Shaping an antibody against a DUF7054 domain-containing protein

The surface this antibody covers on its target, a DUF7054 domain-containing protein, runs from a long loop, across strands bearing exposed leucines, to a helix with both charged and nonpolar side chains. Every complex here is a computed model, and every binding outcome is a prediction, not a measurement.

Target sequence: MGGTVSTPQTDKFPLDTTESNDSLLRPSKLLLNVSIENTLGAIQVLMLPEDTVGQLVKVALMTYDKEKRRPLLKDTDPNRYQLHYSPFTLESLKVSEKLKNLGSRNFFLCSKPSSI

Starting antibody variable domains: VH: EVQLVESGGGLVQPGGSLRLSCAASGFTFSASLTNWVRQAPGKGLEWVGEIITNPYIDTTHYAESVKGRFTISRDDSKNSLYLQMNSLKTEDTAVYYCARIGFGNTPGGGITRAEAPWGQGTTVTVSS VL: DIVMTQTPLSLSVTPGQPASISCKSSQSFLEIFGDNFLNWVLQKPGQSPQRLIYEISNRASGVPDRFSGSGSGTDFTLKISRVEAEDVGVYYCMQLVDGTTFGQGTKLEIK

This is the structural model for those sequences.
Amino acid sequence: MGGTVSTPQTDKFPLDTTESNDSLLRPSKLLLNVSIENTLGAIQVLMLPEDTVGQLVKVALMTYDKEKRRPLLKDTDPNRYQLHYSPFTLESLKVSEKLKNLGSRNFFLCSKPSSI
Amino acid sequence: EVQLVESGGGLVQPGGSLRLSCAASGFTFSASLTNWVRQAPGKGLEWVGEIITNPYIDTTHYAESVKGRFTISRDDSKNSLYLQMNSLKTEDTAVYYCARIGFGNTPGGGITRAEAPWGQGTTVTVSS
Amino acid sequence: DIVMTQTPLSLSVTPGQPASISCKSSQSFLEIFGDNFLNWVLQKPGQSPQRLIYEISNRASGVPDRFSGSGSGTDFTLKISRVEAEDVGVYYCMQLVDGTTFGQGTKLEIK
């Protein structure tokens, strides 16, 4: 369902767009799932709503390494990766975008296309 | 094998300080959410604060009743969390627990979301 | 501040009979986050608390299938299909989405 959730987000989580709904609980933390290309099982990471996509990429890669997951990644440099809502979406997420604005808790991490 | 053990409780006067420890075995605190929770005699459970840890940074949040007086910190070399309690009041008298929310689903990662160890607690008494 | 309200606060049950505990939050939980950090915790007499249910409806490791959780929005329920003597203790709901808040607790006793 990652592709379906990816479509609402030019702006913010539905919860965040209206401070007028005082009855809705605003999360102080997000539990996110990141699937890394050519690996088994998602990385689960705990992030803050104000964290960025770039920070999420760093945390996912570091968590994969610290959990001693296999197979070993060919490269752990965050700058060589990009984040998507799913393996089926063409557009990567903007590195500076805040997690609270994305409207999903499931993401796909893959290598950047070379030279293009 | 996955355990949390609290220590450092004791008797202290109002206005005093005390540091509690929460030692982990069978897992590490990296990439985790850990809570400090207390229970006054004969009362229910009350949240004290949390530490959200990822390999990059730690973030803490506190209950309003302890904000500014209590501080949570982490020491990886001892695989431990600490609760520094300053300006203690009689209403801080309680058994203090640490509890971890397990997540991470790697074969070698140790803890899953279904695992949520609580320590056995350490007693703090604030009395003149 | 979010408030979690449990009913009933005390429950006396004949062994083998069902039990149900309600937990209402003062603010709604959005399912889209998938981190519906609504847990149920049991504290047996003389013991530390232990988690029974996480993310509304998932049983923690070692929890018998007679325990089930459900709910959405502001209304959550813990059900025990057939109460056994070992189920005595105080049950708390707790939210972990924004800080942590416990309900007042529901004491379960055997008749």

Numbering is sequential along each chain, not by an antibody scheme. Mutations are always in the antibody, and residues given no chain belong to the target. Each variant is built on and compared with the current lead, initially the starting design.

What happens with light-chain tyrosine in place of Phe37, isoleucine in place of Asp98 and glutamine in place of Gly99? The phenylalanine rests on Leu31 and Leu46, the aspartate grazes the long loop, and the glycine backbone hydrogen-bonds to target Ser28 and Lys29. Predicted binding is reduced. Tyrosine bonds to the Leu31 backbone and isoleucine meets Leu25 and Ser28, but the ring leaves Leu46 and glutamine lacks the Ser28 bond, losses that may outweigh the gains.

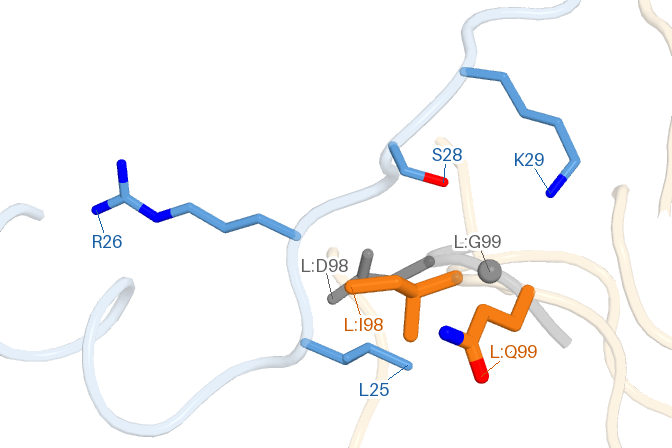
Light-chain isoleucine in place of Asp98 and glutamine in place of Gly99, with old side chains gray, new ones orange, and target Leu25, Arg26, Ser28 and Lys29 blue. Here and below, any dashes link polar atoms that lie close in one sampled model; the description keeps to bonds found in a majority of the models.

How does the heavy chain take histidine in place of Asn54, which touches Val59, and tyrosine in place of Phe103, which covers Leu31 and Leu46? The pair is predicted to destabilize the complex. Histidine only brushes the target, and tyrosine finds no lasting contact, perhaps because its hydroxyl suits the leucine patch poorly.

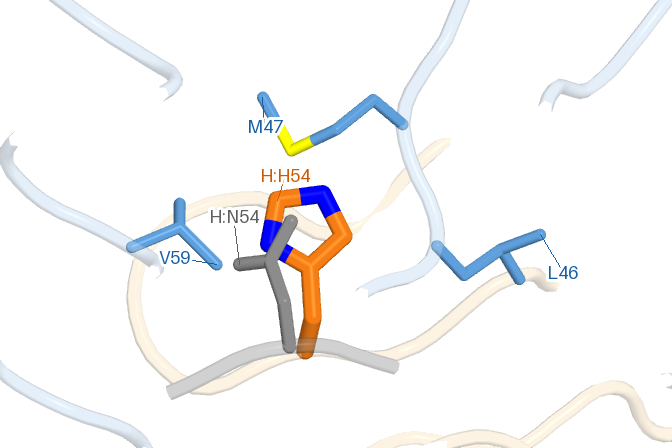
Histidine in place of heavy-chain Asn54, near target Leu46 and Val59.

What about heavy-chain isoleucine in place of Ser30, which meets Lys66, and methionine in place of Ile52, which lies against Lys29 and Leu46? This variant is predicted to be harmful. The Lys66 contact survives, but methionine hardly reaches the target, and its loop trades some helix contacts for Leu48 and Asp51. The stiffer, branched original may seat that loop better.

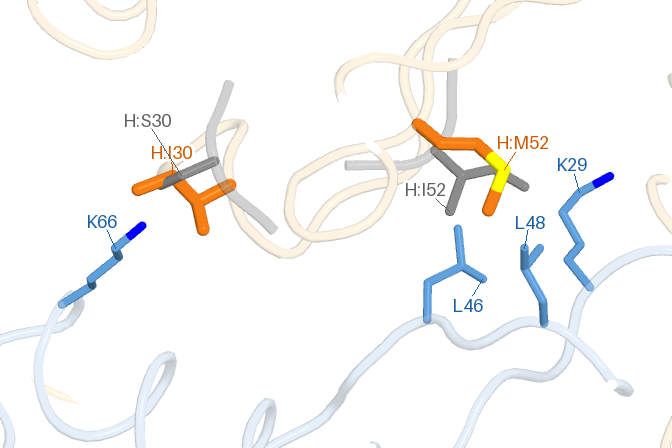
Heavy-chain methionine in place of Ile52 and isoleucine in place of Ser30, with target Lys29, Leu46, Leu48 and Lys66.

What follows from heavy-chain arginine in place of Leu33 and glutamine in place of Asn105? The leucine touches Lys29 and Leu46, while the asparagine skims Ala42, Gln44 and Arg69. Predicted binding is sharply reduced, and the antibody cannot be placed reliably. Arginine may repel Lys29 and disturb its salt bridge with heavy-chain Glu50.

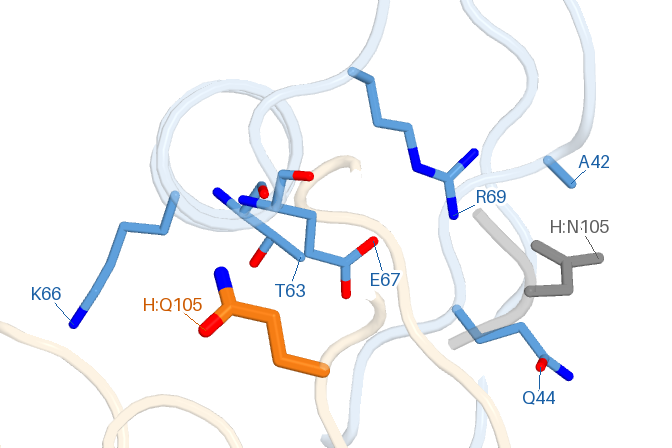
Glutamine in place of heavy-chain Asn105, overlaid on the earlier pose near target Gln44, Glu67 and Arg69.

How does the light chain fare with arginine in place of Leu96, whose backbone bonds to Lys29, and serine in place of the loosely touching Asp98? The mutations are predicted to destabilize the complex. The backbone bond remains and serine meets Leu25, so the contacts offer no explanation, though a more positive loop beside Lys29 could be unfavorable.

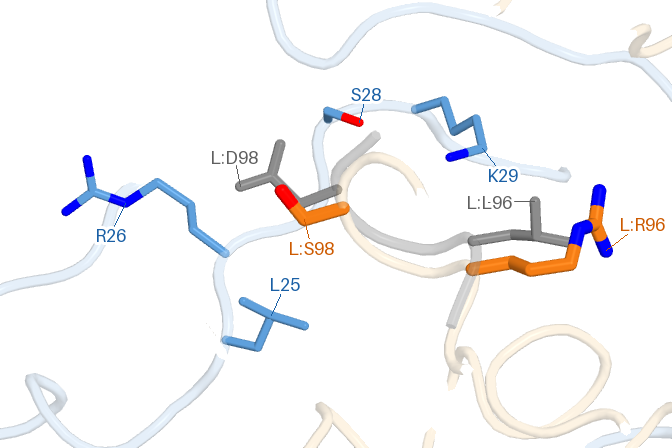
Light-chain serine in place of Asp98 and arginine in place of Leu96, beside target Leu25, Ser28 and Lys29.

And light-chain glycine in place of Asp35 with proline in place of Asp98? These aspartates graze Arg105 and the long loop, respectively. The combination is predicted to be very harmful, leaving no dependable binding geometry. Glycine loosens a backbone and proline constrains it, so either could reshape the antibody's loops.

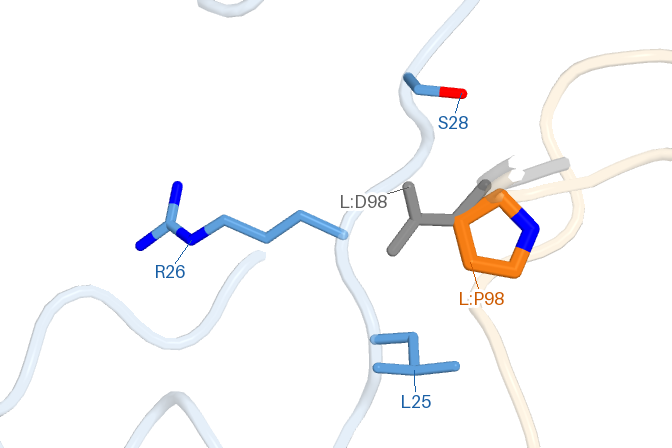
Proline in place of light-chain Asp98, near target Leu25, Arg26 and Ser28.

What comes of lysine in place of heavy-chain Leu33, against Lys29 and Leu46, plus asparagine in place of light-chain Gln27, which skims Asp22 through Leu25? Predicted binding is greatly reduced, with the antibody's position uncertain. Neither mutation is tested alone, but the parallel with arginine suggests that positive charge is unwelcome beside Lys29.

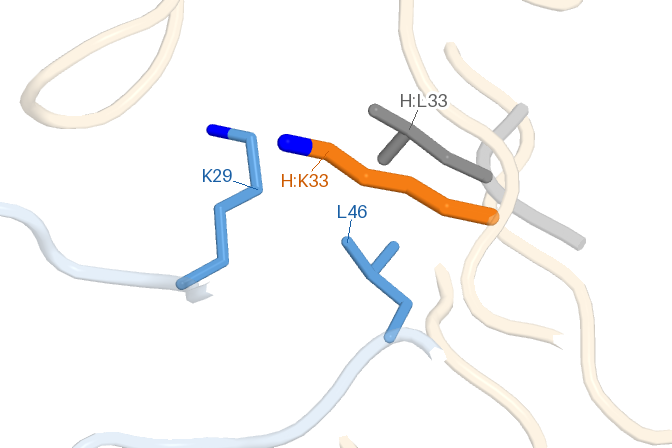
Lysine in place of heavy-chain Leu33, overlaid on the earlier pose with target Lys29 and Leu46.

What is the effect of light-chain alanine in place of Gly34, serine in place of Asp35 and leucine in place of Ile56? Of the originals, only the aspartate reaches the target, faintly, at Arg105. The set is predicted to be harmful. Serine gains a hydrogen bond to Arg105 and light-chain Phe37 reaches Lys29, so the contacts do not account for the decline.

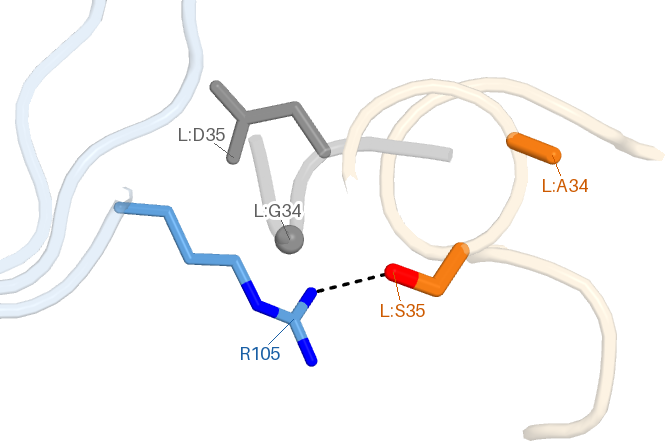
Light-chain serine in place of Asp35 and alanine in place of Gly34, near target Arg105, with the old antibody overlaid on the new pose.

How about heavy-chain isoleucine in place of Thr59 and threonine in place of Arg113, with phenylalanine in place of light-chain Ser28? The original threonine touches Leu48, the arginine brushes Leu31 and Gln44, and the serine pairs backbones with Ser23. The variant is predicted to destabilize the complex severely. No trustworthy arrangement emerges, so the cause is unclear, although a bulky ring might disrupt the backbone pairing.

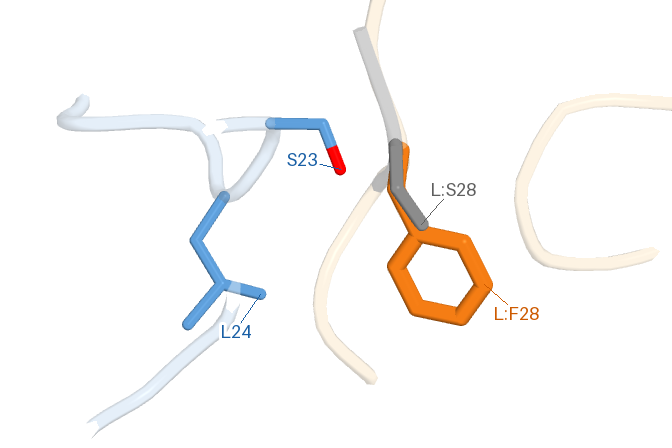
Phenylalanine in place of light-chain Ser28, beside target Ser23 and Leu24.

What if isoleucine in place of heavy-chain Phe103 joins light-chain glutamate in place of Gly34 and tryptophan in place of Asp35? The phenylalanine covers Leu31 and Leu46, the glycine has no regular partner, and the aspartate grazes Arg105. Predicted binding is improved, and all three mutations enter the current lead. Isoleucine and tryptophan both lie against the two leucines, glutamate brushes Arg105, and light-chain Phe33 now touches that arginine. Fuller burial of the leucine patch is a plausible reason, though no single mutation can take the credit.

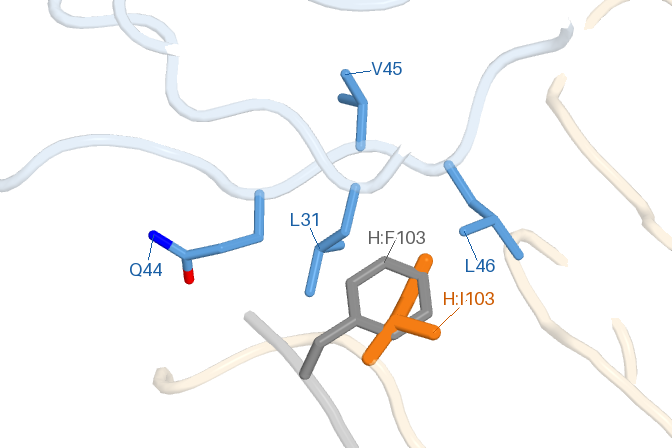
Isoleucine in place of heavy-chain Phe103, with target Leu31, Gln44, Val45 and Leu46.

How does this lead respond to glutamate in place of heavy-chain Leu33, plus light-chain tryptophan in place of Ser28 and aspartate in place of Glu34? The leucine touches Lys29, the serine pairs backbones with Ser23 and Leu25, and the outgoing glutamate skims Arg105. Predicted binding is reduced. The antibody shifts, with the new acids still beside Lys29 and Arg105, and tryptophan meets Leu24 but loses the Ser23 bond. That loss, or the cost of partly burying a charge, may be responsible.

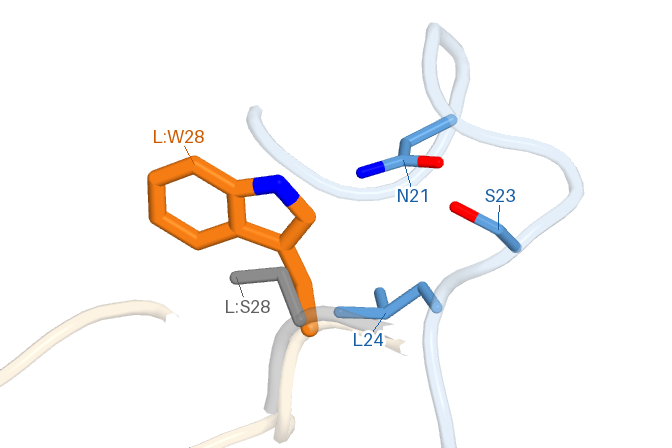
Tryptophan in place of light-chain Ser28, near target Asn21, Ser23 and Leu24, with the old antibody overlaid on the new pose.

What about heavy-chain arginine in place of Ile57 and isoleucine in place of Thr112, where neither original holds a target contact? The pair is predicted to stabilize the complex, and both are carried forward. Arginine lies along Leu48 and forms a salt bridge with Asp51, while heavy-chain Ser30 engages Lys66 and Glu67. The new isoleucine makes no lasting contact, so arginine, with its nonpolar stem and charged tip, is the likelier contributor, though it is not tested alone.

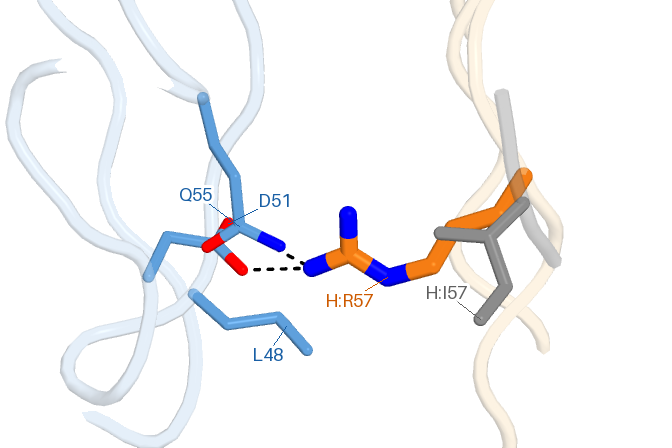
Arginine in place of heavy-chain Ile57, with target Leu48, Asp51 and Gln55.

What results from leucine in place of heavy-chain Arg57, with light-chain asparagine in place of Trp35 and histidine in place of Leu96? The arginine holds Leu48 and Asp51, the tryptophan now rests on Leu31, and the old leucine's backbone bonds to Lys29. These mutations are predicted to be very harmful. The Leu48 contact and Lys29 bond persist, but the salt bridge disappears, asparagine only skims Leu31, and light-chain Gly99 loses its bond to target Ser28. The losses probably add up.

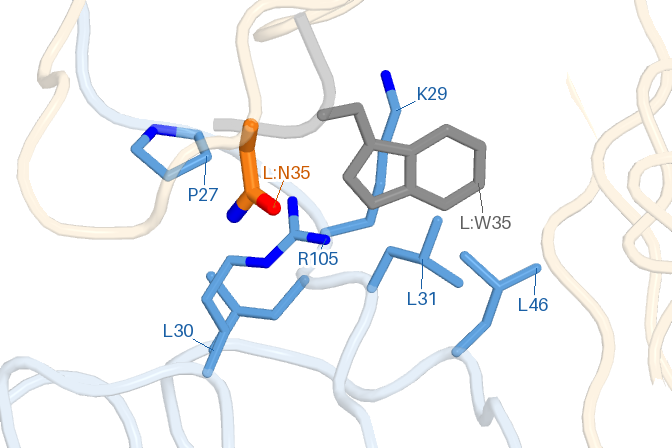
Asparagine in place of light-chain Trp35, near target Lys29, Leu31, Leu46 and Arg105.

What do light-chain alanine in place of Asn36 and isoleucine in place of Val97 do? The asparagine has no consistent contact, while the valine touches Leu25 and Pro27 and bonds through its backbone to target Ser28 and Lys29. Predicted binding is essentially unchanged, and the current lead stays. A few loop contacts lapse, including this bond to Lys29, but isoleucine preserves valine's packing and Ser28 bonds, probably because their shapes are similar.

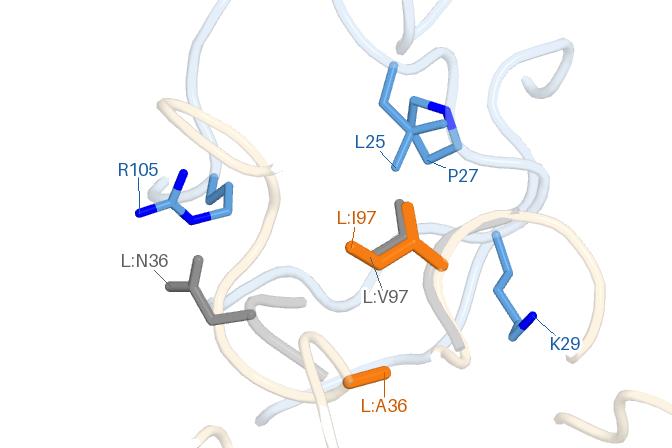
Light-chain isoleucine in place of Val97 and alanine in place of Asn36, with target Leu25, Pro27, Lys29 and Arg105.

What happens with arginine in place of heavy-chain Ser30, plus light-chain methionine in place of Phe33 and isoleucine in place of Gln95? The serine touches Lys66 and bonds to Glu67, the phenylalanine nestles against target Leu15, Pro27 and Leu30, and the glutamine grazes Leu25. The variant is predicted to destabilize the complex greatly, and its placement is unresolved. Losing the aromatic ring or bringing positive charge toward Lys66 could each contribute.

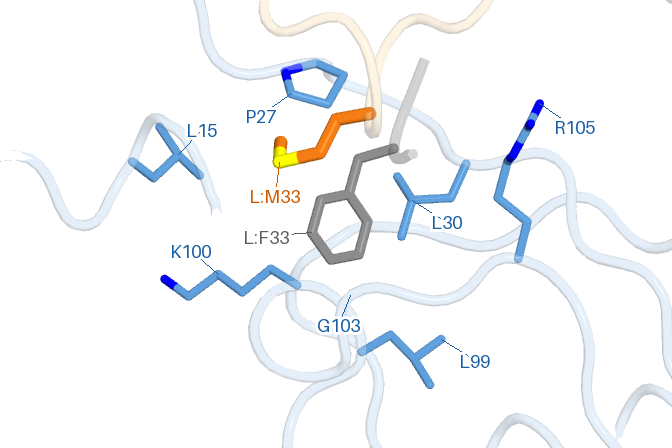
Methionine in place of light-chain Phe33, among target Leu15, Pro27 and Leu30.

The best design therefore carries heavy-chain Arg57, Ile103 and Ile112 with light-chain Glu34 and Trp35. Its predicted binding is greatly improved over the start, although confidence in the modeled interface is only moderate.

Final antibody variable domains: VH: EVQLVESGGGLVQPGGSLRLSCAASGFTFSASLTNWVRQAPGKGLEWVGEIITNPYRDTTHYAESVKGRFTISRDDSKNSLYLQMNSLKTEDTAVYYCARIGIGNTPGGGIIRAEAPWGQGTTVTVSS VL: DIVMTQTPLSLSVTPGQPASISCKSSQSFLEIFEWNFLNWVLQKPGQSPQRLIYEISNRASGVPDRFSGSGSGTDFTLKISRVEAEDVGVYYCMQLVDGTTFGQGTKLEIK

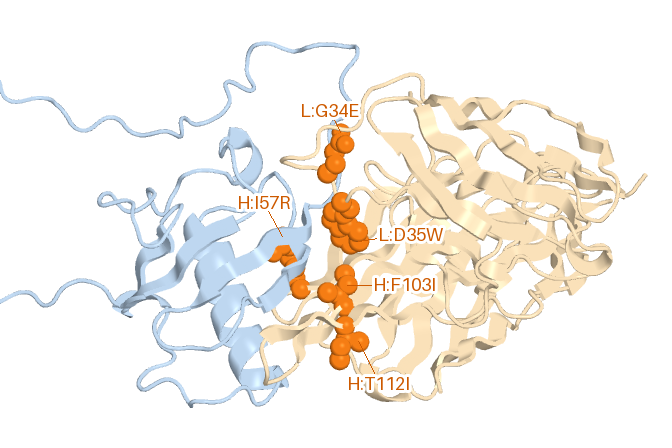
The whole final complex, with the target pale blue, the antibody pale orange and side chains that differ from the start as orange spheres.

For this target, the predictions favor nonpolar cover over Leu31 and Leu46, supplied here by heavy-chain Ile103 with light-chain Trp35 alongside on Leu31. They also favor a long, positive side chain at heavy-chain position 57, crossing Leu48 to reach Asp51. Lys29 appears best served by nonpolar heavy-chain Leu33 and Ile52, with heavy-chain Glu50 providing the countercharge. Heavy-chain Ser30, Pro55 and Tyr56 line the helix. The long loop is held by backbone bonds from light-chain Ser28, Val97 and Gly99 and by the ring of light-chain Phe33, and isoleucine seems tolerated at light-chain position 97.

The predictions argue against either charge at heavy-chain position 33, bulky rings at light-chain position 28 and small side chains at light-chain position 35. Every variant replacing light-chain Asp98 also has reduced predicted binding, despite that residue's sparse contacts. Because the mutations always come in groups, each of these preferences remains an inference.